The starting design is a 63-residue minibinder that rests two helices and its N-terminal loop against a surface made mostly of loops on the target, a bacterial dTDP-4-dehydrorhamnose 3,5-epimerase.

Target sequence: MSFTFTPYGGIDGLLLVEGPAFPDERGSFMESFRADEWSAAGLPTLVQDNLSRSHRGALRGLHFQKSPRAIGKLVRCARGRIFDAAVDLRRGSPTYLKWASIELDDRGNRMFWIPAGFAHGFLALSPEADVFYKVTGHWSPGVDAGVRWNDPDIGVRWPDLGAPPILSAKDAALPALADCGADVPF

Starting design: NFELTEADFEGLSPEERMILILQRMILMLYREAFKAGRTLTPEEKARLRALNRMIQELQDAMQ

Folding the sequences together gives this model.
């Protein structure tokens, strides 16, 4: 297989996904996704692609969708550099509330697989950052949820960029974990 | 605890109930490998593939 799928962050289900890249004097060509290799790895079908564009210091998250409609995400940075974070919200998981992070950039063919049951967020580290991600389910009204980016019980260590992160009004108002109650995905 | 109760099923359609069960089976698969200090075996990866396929089929049927 030309793609590799490596357990990541000490949290079962998270994968570092690396695809082939072919650099030359013009730049590089990359295979960004192969459905046959994805399926052979046992991973769920990806059905929707999303693109976001962010300025340095923008923080989006921490987002999840409620069970049973929770989704997985395959995340890449198509332009720039991001700090990408995943938080294990699977009740009964031995790593419940543990988190892992990875820096993704536009020079490597590296992606972060975040299965259903995790909250996801990212911080844009470059002046511009394009995040392209594939998801296992179509967006549905009423199933989106989130937990505060700086929740003290989770404790994600976001890079300090010398200013507070820029959040949407919605993300700034997300509840602390203690206030999420039955909205946690599992 | 990861065990499903009657309250967890309340308000769910038959398809949604099955998806919840399948998602818990996936979690159990990972939990067993974690307790053993190992990654998934080829047999466990095949089971994961089958579970994910079943979830996808149920999600498609809910359209």
């Amino acid at each position: 297989m030309s793609f590799t799928f490596t357990p990541y962050g000490g949290i079962d289900g998270l994968l570092l996904v690396e695809g082939p890249a072919f650099p030359d004097e013009r730049g590089s060509f990359m295979e960004s996704f192969r459905a046959d290799e994805w399926s052979a790895a046992g991973l769920p079908t990806l059905v929707q692609d999303n693109l976001s564009r962010s300025h340095r210091g923008a923080l989006r998250g921490l987002h999840f969708q409620k069970s049973p409609r929770a989704i997985g995400k395959l995340v890449r940075c198509a332009r720039g550099r991001i700090f990408d974070a995943a938080v294990d919200l699977r009740r009964g998981s031995p790593t419940y509330l543990k988190w892992a992070s990875i820096e993704l950039d536009d020079r490597g063919n590296r992606m972060f697989w975040i299965p259903a049951g995790f909250a996801h967020g990212f911080l844009a580290l470059s002046p511009e950052a394009d995040v392209f991600y594939k998801v296992t389910g179509h967006w549905s009204p009423g199933v989106d949820a989130g937990v505060r980016w700086n929740d003290p019980d989770i404790g994600v260590r976001w890079p300090d960029l010398g200013a507070p992160p820029i959040l949407s009004a919605k993300d700034a108002a997300l509840p602390a974990l203690a206030d999420c109650g039955a909205d946690v995905p599992f | 605890n990861f065990e499903l109760t009657e309250a967890d099923f309340e308000g769910l359609s038959p398809e949604e109930r099955m998806i919840l069960i399948l998602q818990r089976m996936i979690l159990m698969l990972y939990r067993e490998a974690f307790k053993a200090g190992r990654t998934l075996t080829p047999e466990e990866k095949a089971r994961l593939r089958a579970l994910n396929r079943m979830i996808q089929e149920l999600q498609d049927a809910m359209q």

Nothing here is measured in a lab: structures and outcomes alike are computed predictions.

The binder's opening loop lies by target Arg91 and Gly92. Its first helix stretches from target Pro68 past Phe186 to Pro94 and Asp12, while its second hydrogen-bonds to the backbone of target Ser39, Ala40 and Gly42. Each candidate swaps residues in the working design, the best binder so far, and is compared with it.

## Leu27 to Asn

Q: Leu27, in the binder's first helix, rests against target Arg90 and Ser93. How does swapping it for Asn affect predicted binding?

A: Favourably: predicted binding improves, and Asn27 is kept. It hydrogen-bonds to target Arg90 and the backbone of Phe186, although binder Arg24 loses its bond to the backbone of target Arg91. An amide probably suits these polar partners, which leucine cannot satisfy.

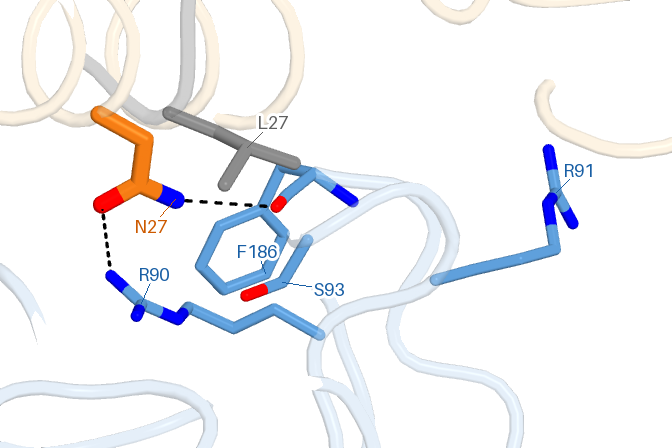
Leu27 to Asn, with the old side chain gray, the new one orange, and target Arg90, Arg91, Ser93 and Phe186 blue. Only one of the repeated predictions is pictured each time, with dashes for its possible hydrogen bonds; the text goes by what most predictions agree on, which may be fewer bonds.

## Phe2 to Tyr

Q: Phe2, in the binder's opening loop, now touches target Arg91 and Gly92. Is Phe2 to Tyr an improvement?

A: No, a large predicted regression, so Phe2 stays. Tyrosine touches the same residues, but binder Leu4, Asp8 and Leu20 all lose contact with target Pro185. Making room for the hydroxyl may shift the loop.

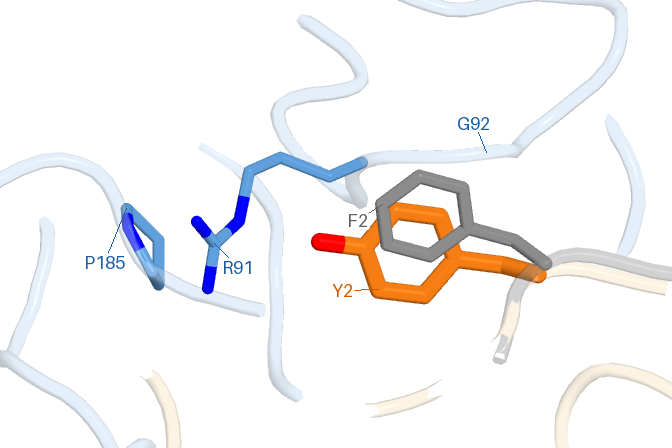
Phe2 to Tyr, beside target Arg91, Gly92 and Pro185.

## Gln23 to His

Q: Gln23, in the binder's first helix, leans on target Phe186. Weaker or stronger: the binder with Gln23 to His?

A: Stronger, by prediction, and His23 joins the working design. It also touches target Phe186, and no contacts are gained elsewhere, so the contacts leave this improvement unexplained.

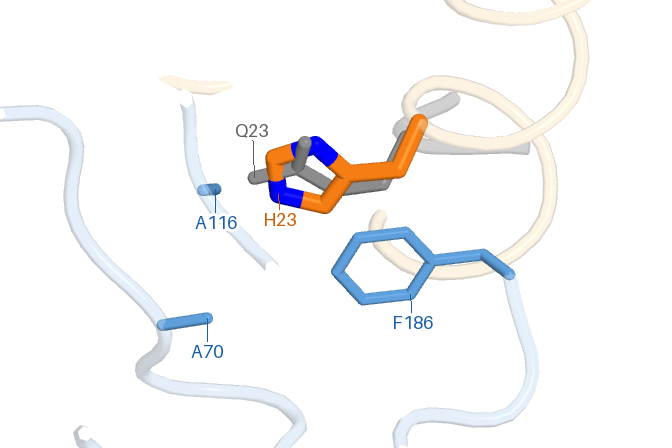
Gln23 to His, with target Ala70, Ala116 and Phe186.

## Tyr30 to His

Q: Tyr30, further along that helix, contacts target Gly13. Is it true that Tyr30 to His would impair recognition?

A: Not true; recognition is predicted to improve, and His30 is kept. It only grazes target Asp12, but binder Glu16 gains a salt bridge to target Arg69, and binder Phe34 settles on target Pro94 and Thr95. Hydrogen bonds to target Arg90 and Ser39 are lost. The smaller ring may let the helix seat better at both ends.

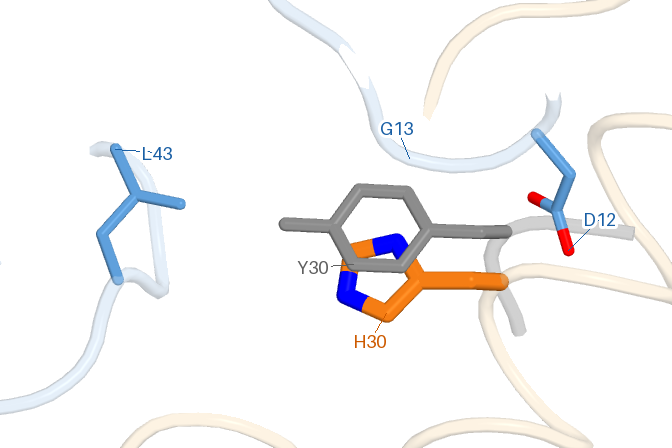
Tyr30 to His, near target Asp12, Gly13 and Leu43.

## Asp8 to Glu

Q: Asp8, in the binder's opening loop, forms a salt bridge with target Arg91. Does Asp8 to Glu undermine what the working design does well?

A: Yes, it severely undermines predicted binding, so Asp8 stays. Glutamate touches target Ala182 instead of making the bridge, and the contacts just gained by binder Glu16 and Phe34 disappear. With the charge unchanged, the extra length is the likely problem.

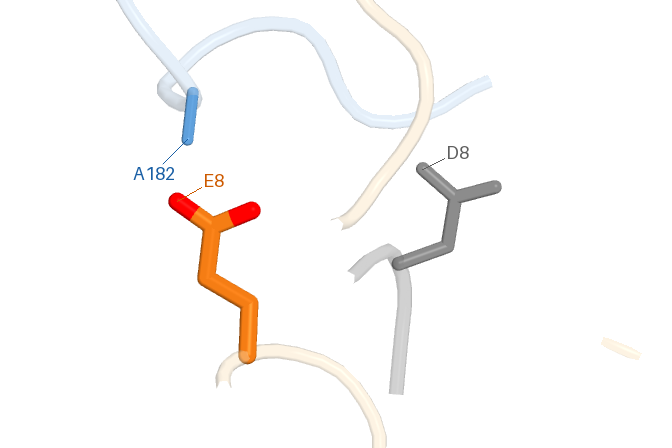
Asp8 to Glu near target Ala182, with the old binder laid onto the new pose.

## Leu48 to Ser

Q: Leu48, in the binder's second helix, covers target Gly42. Is it correct that Leu48 to Ser outperforms the working design?

A: No; it is predicted to underperform by far, and Leu48 stays. The candidate cannot be placed reliably on the target. Small, polar serine probably lacks the nonpolar bulk to cover the backbone that a glycine leaves exposed, and it may also weaken the helix.

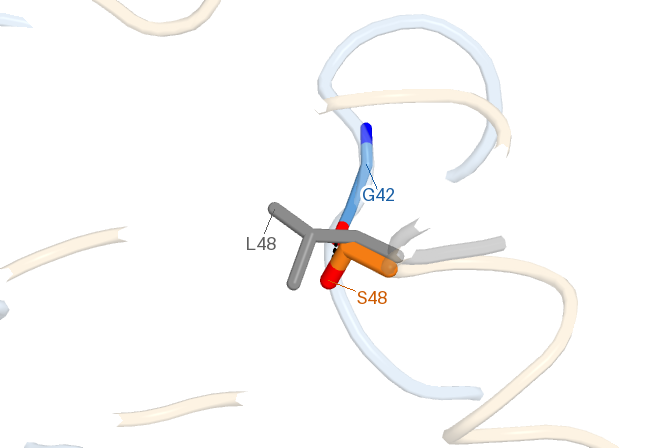
Leu48 to Ser, beside target Gly42.

## Leu20 to Phe

Q: Leu20, in the binder's first helix, only brushes target Ser67 and Pro68. What is the effect of Leu20 to Phe?

A: Very unfavourable: predicted binding suffers greatly, and the swap is dropped. The ring reaches target Phe186, and binder Arg31 gains a salt bridge to target Asp12. However, binder Phe34 leaves target Pro94 and Thr95, and binder Lys35 leaves that proline too. Added bulk may lever the far end of the helix away.

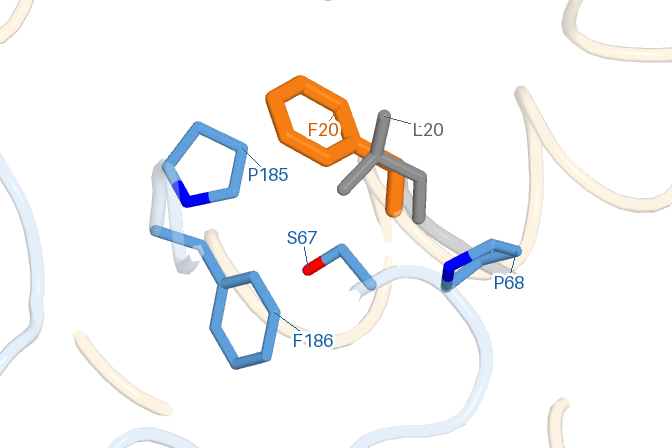
Leu20 to Phe, among target Ser67, Pro68, Pro185 and Phe186.

## Asn1 to Ser and Arg31 to Ala

Q: Asn1, at the binder's tip, scarcely reaches target Gly92, while Arg31 in its first helix lies on target Pro94. Do Asn1 to Ser and Arg31 to Ala together improve binding?

A: Yes, a predicted improvement, and both carry forward. Ser1 makes a backbone-to-backbone hydrogen bond with target Gly92, Ala31 keeps the proline contact, and binder Asn27 regains its bond to target Arg90. Smaller side chains may allow a closer fit, but neither swap can be credited alone.

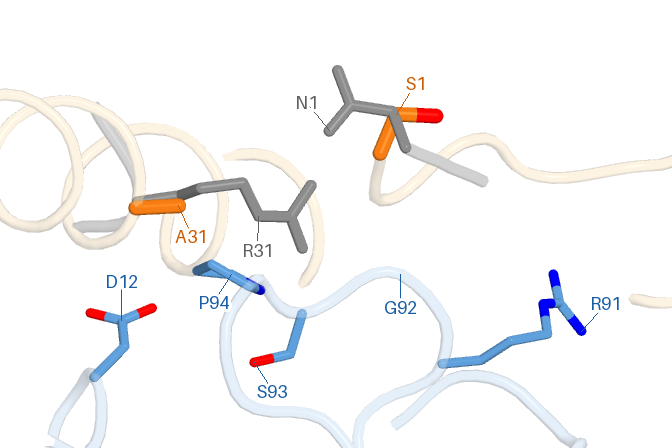
Asn1 to Ser and Arg31 to Ala, with target Asp12, Arg91, Gly92, Ser93 and Pro94.

## Leu4 to Val and Phe34 to Ile

Q: Leu4, in the binder's loop, touches target Pro185. Phe34, in its first helix, spans target Gly10, Ile11, Asp12, Pro94 and Thr95. Weaker or stronger with Leu4 to Val and Phe34 to Ile?

A: Far weaker in the prediction, with no dependable bound arrangement, and neither is kept. Both new residues are nonpolar, so lost reach or altered shape probably matters, though this candidate cannot separate the two swaps.

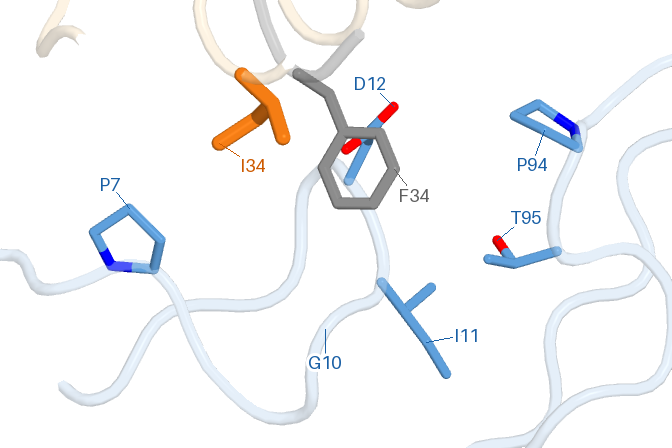
Phe34 to Ile, with target Pro7, Gly10, Ile11, Asp12, Pro94 and Thr95.

## Phe34 to Gly

Q: Binder Phe34 bridges the target loops around Ile11 and Pro94. Phe34 to Gly alone would impair recognition: true?

A: True, predicted recognition is greatly impaired, so Phe34 stays. Glycine merely skims target Asp12, binder Ala31 loses target Pro94, and binder Asn27 loses its bond to target Arg90. The ring appears to anchor this end of the helix, which glycine may also loosen.

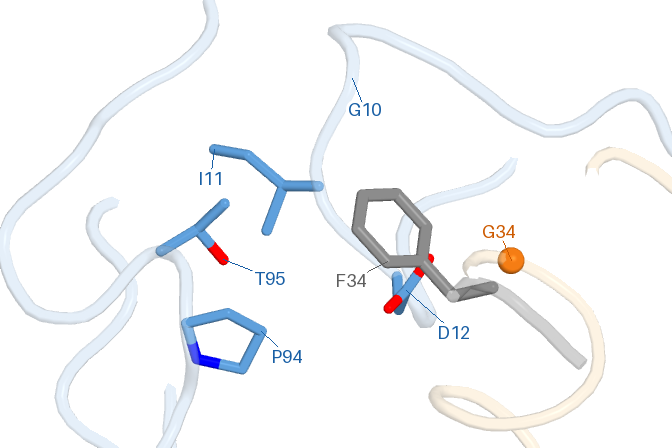
Phe34 to Gly, facing target Gly10, Ile11, Asp12, Pro94 and Thr95.

## Phe2 to Met

Q: In the binder's loop, Phe2 now lies against target Gly92 and Ser93. Does Phe2 to Met undermine the working design?

A: No, predicted binding keeps pace, though the swap is not adopted. Methionine touches target Arg91 instead, and binder Leu20 and His23 gain contact with target Phe186. A flexible chain may adapt where tyrosine, tried on an earlier design, does not.

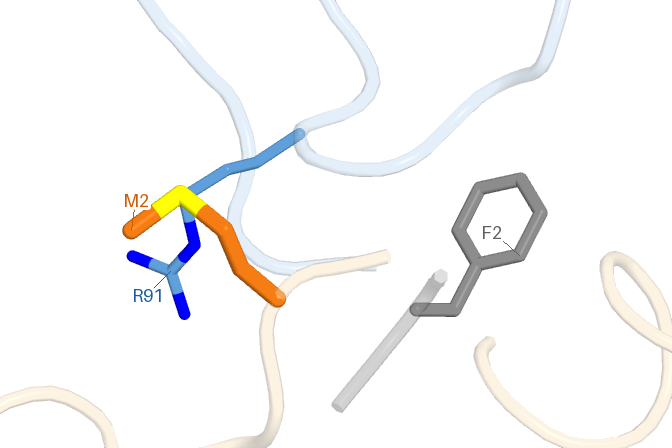
Phe2 to Met beside target Arg91, with the old binder laid onto the new pose.

## Leu12 to Phe and Ile19 to Leu

Q: Leu12 in the binder's loop and Ile19 in its first helix both meet target Pro68. Does a candidate with Leu12 to Phe and Ile19 to Leu outperform the working design?

A: No; predicted performance is on par, and neither swap is kept. Both residues still meet the proline, with Phe12 adding target Ser67 and Leu19 adding target Arg69. This patch seems to accept different nonpolar shapes, although opposing effects could cancel.

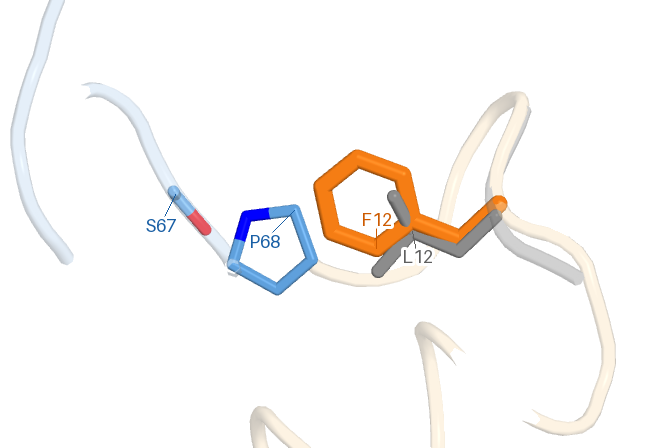
Leu12 to Phe, next to target Ser67 and Pro68.

## His23 to Glu

Q: His23, in the binder's first helix, now makes only glancing contact with target Pro68, Ala70, Ala116 and Phe186. What effect does His23 to Glu have?

A: A neutral one: predicted binding is essentially unaltered, and His23 stays. Glutamate hydrogen-bonds to target Ser67, while binder Asp8 slips off target Pro185. Gain and loss may balance, and a ring seems unnecessary here.

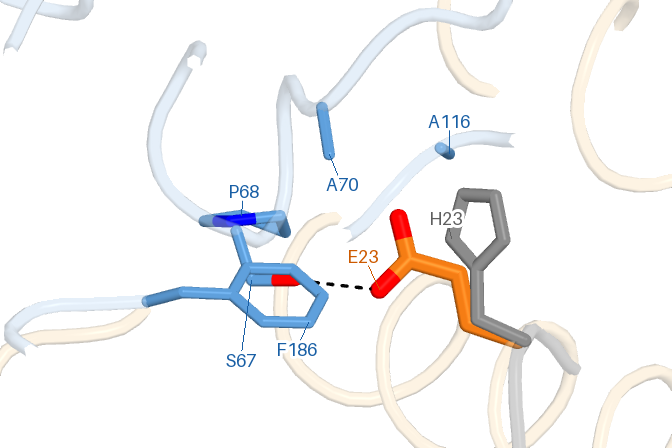
His23 to Glu, among target Ser67, Pro68, Ala70, Ala116 and Phe186.

## Phe2 to Ala

Q: Phe2 to Ala removes the ring that the binder's loop sets against target Gly92 and Ser93. Is this an improvement?

A: No; predicted binding is neither better nor worse, and Phe2 remains. Alanine touches target Arg91, binder Leu20 and His23 meet target Phe186, and binder Asn27 loses its bond to target Arg90. Taken with methionine and tyrosine, this suggests the position tolerates shrinking more readily than enlargement.

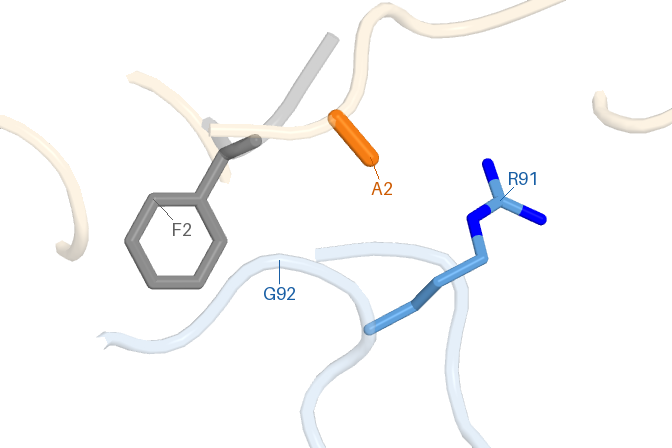
Phe2 to Ala by target Arg91 and Gly92, with the old binder laid onto the new pose.

## Leu48 to Met

Q: Leu48 sits over target Gly42 from the binder's second helix. Weaker or stronger with Leu48 to Met?

A: Neither, by prediction, so Leu48 stays. Methionine covers the same glycine. Set beside the serine result, this suggests that nonpolar bulk matters more than exact shape.

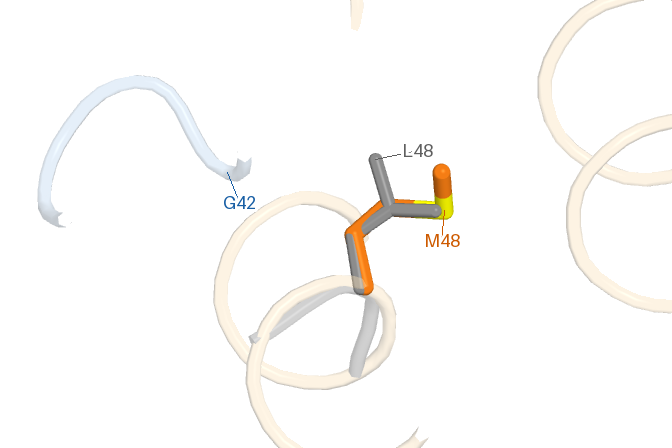
Leu48 to Met, beside target Gly42.

## Glu16 to Arg

Q: Glu16, early in the binder's first helix, touches target Pro68 and forms a salt bridge with target Arg69. Is it true that Glu16 to Arg would impair recognition?

A: True, predicted recognition falls sharply, and Glu16 stays. No trustworthy placement of the binder emerges. Reversing the charge probably turns attraction to target Arg69 into repulsion.

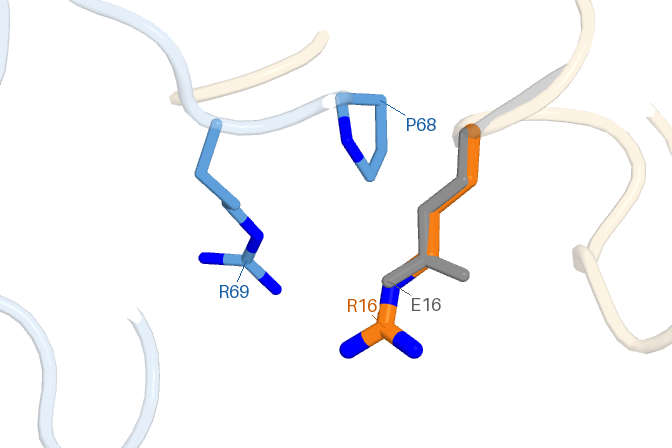
Glu16 to Arg near target Pro68 and Arg69, with the variant laid onto the earlier design's pose.

## What the predictions favour

The best design overall carries Asn1 to Ser, Gln23 to His, Leu27 to Asn, Tyr30 to His and Arg31 to Ala. It is predicted to bind far better than the start, with a confidently modelled interface.

Final design: SFELTEADFEGLSPEERMILILHRMINMLHAEAFKAGRTLTPEEKARLRALNRMIQELQDAMQ

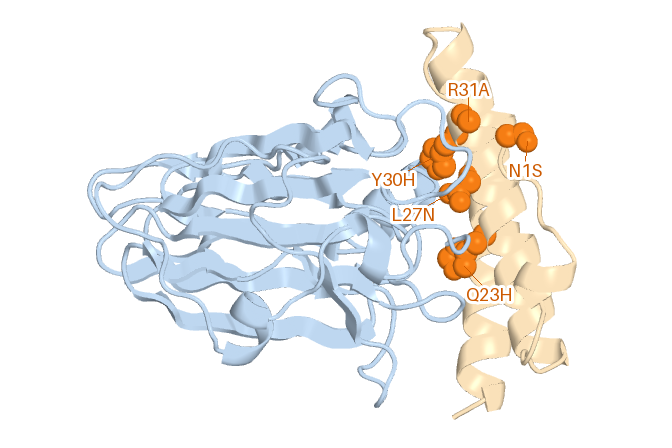
The whole final complex, with the target pale blue, the binder pale orange, and side chains that differ from the start as orange spheres.

The predictions favour a binder that answers the target's arginines with polar partners: Asp8 for target Arg91, Glu16 for target Arg69 and Asn27 for target Arg90. They also favour a broad ring, binder Phe34, across the target loops at Ile11 and Pro94, and leucine or methionine at binder position 48 over target Gly42.

Around these anchors, the binder fares best with histidine or glutamate at 23, histidine at 30, and Ser1 together with Ala31, while position 2 accepts phenylalanine, methionine or alanine. The swaps to avoid, by prediction, are those that lengthen Asp8, reverse the charge of Glu16, strip the bulk from Phe34 or Leu48, or place tyrosine at 2 or phenylalanine at 20.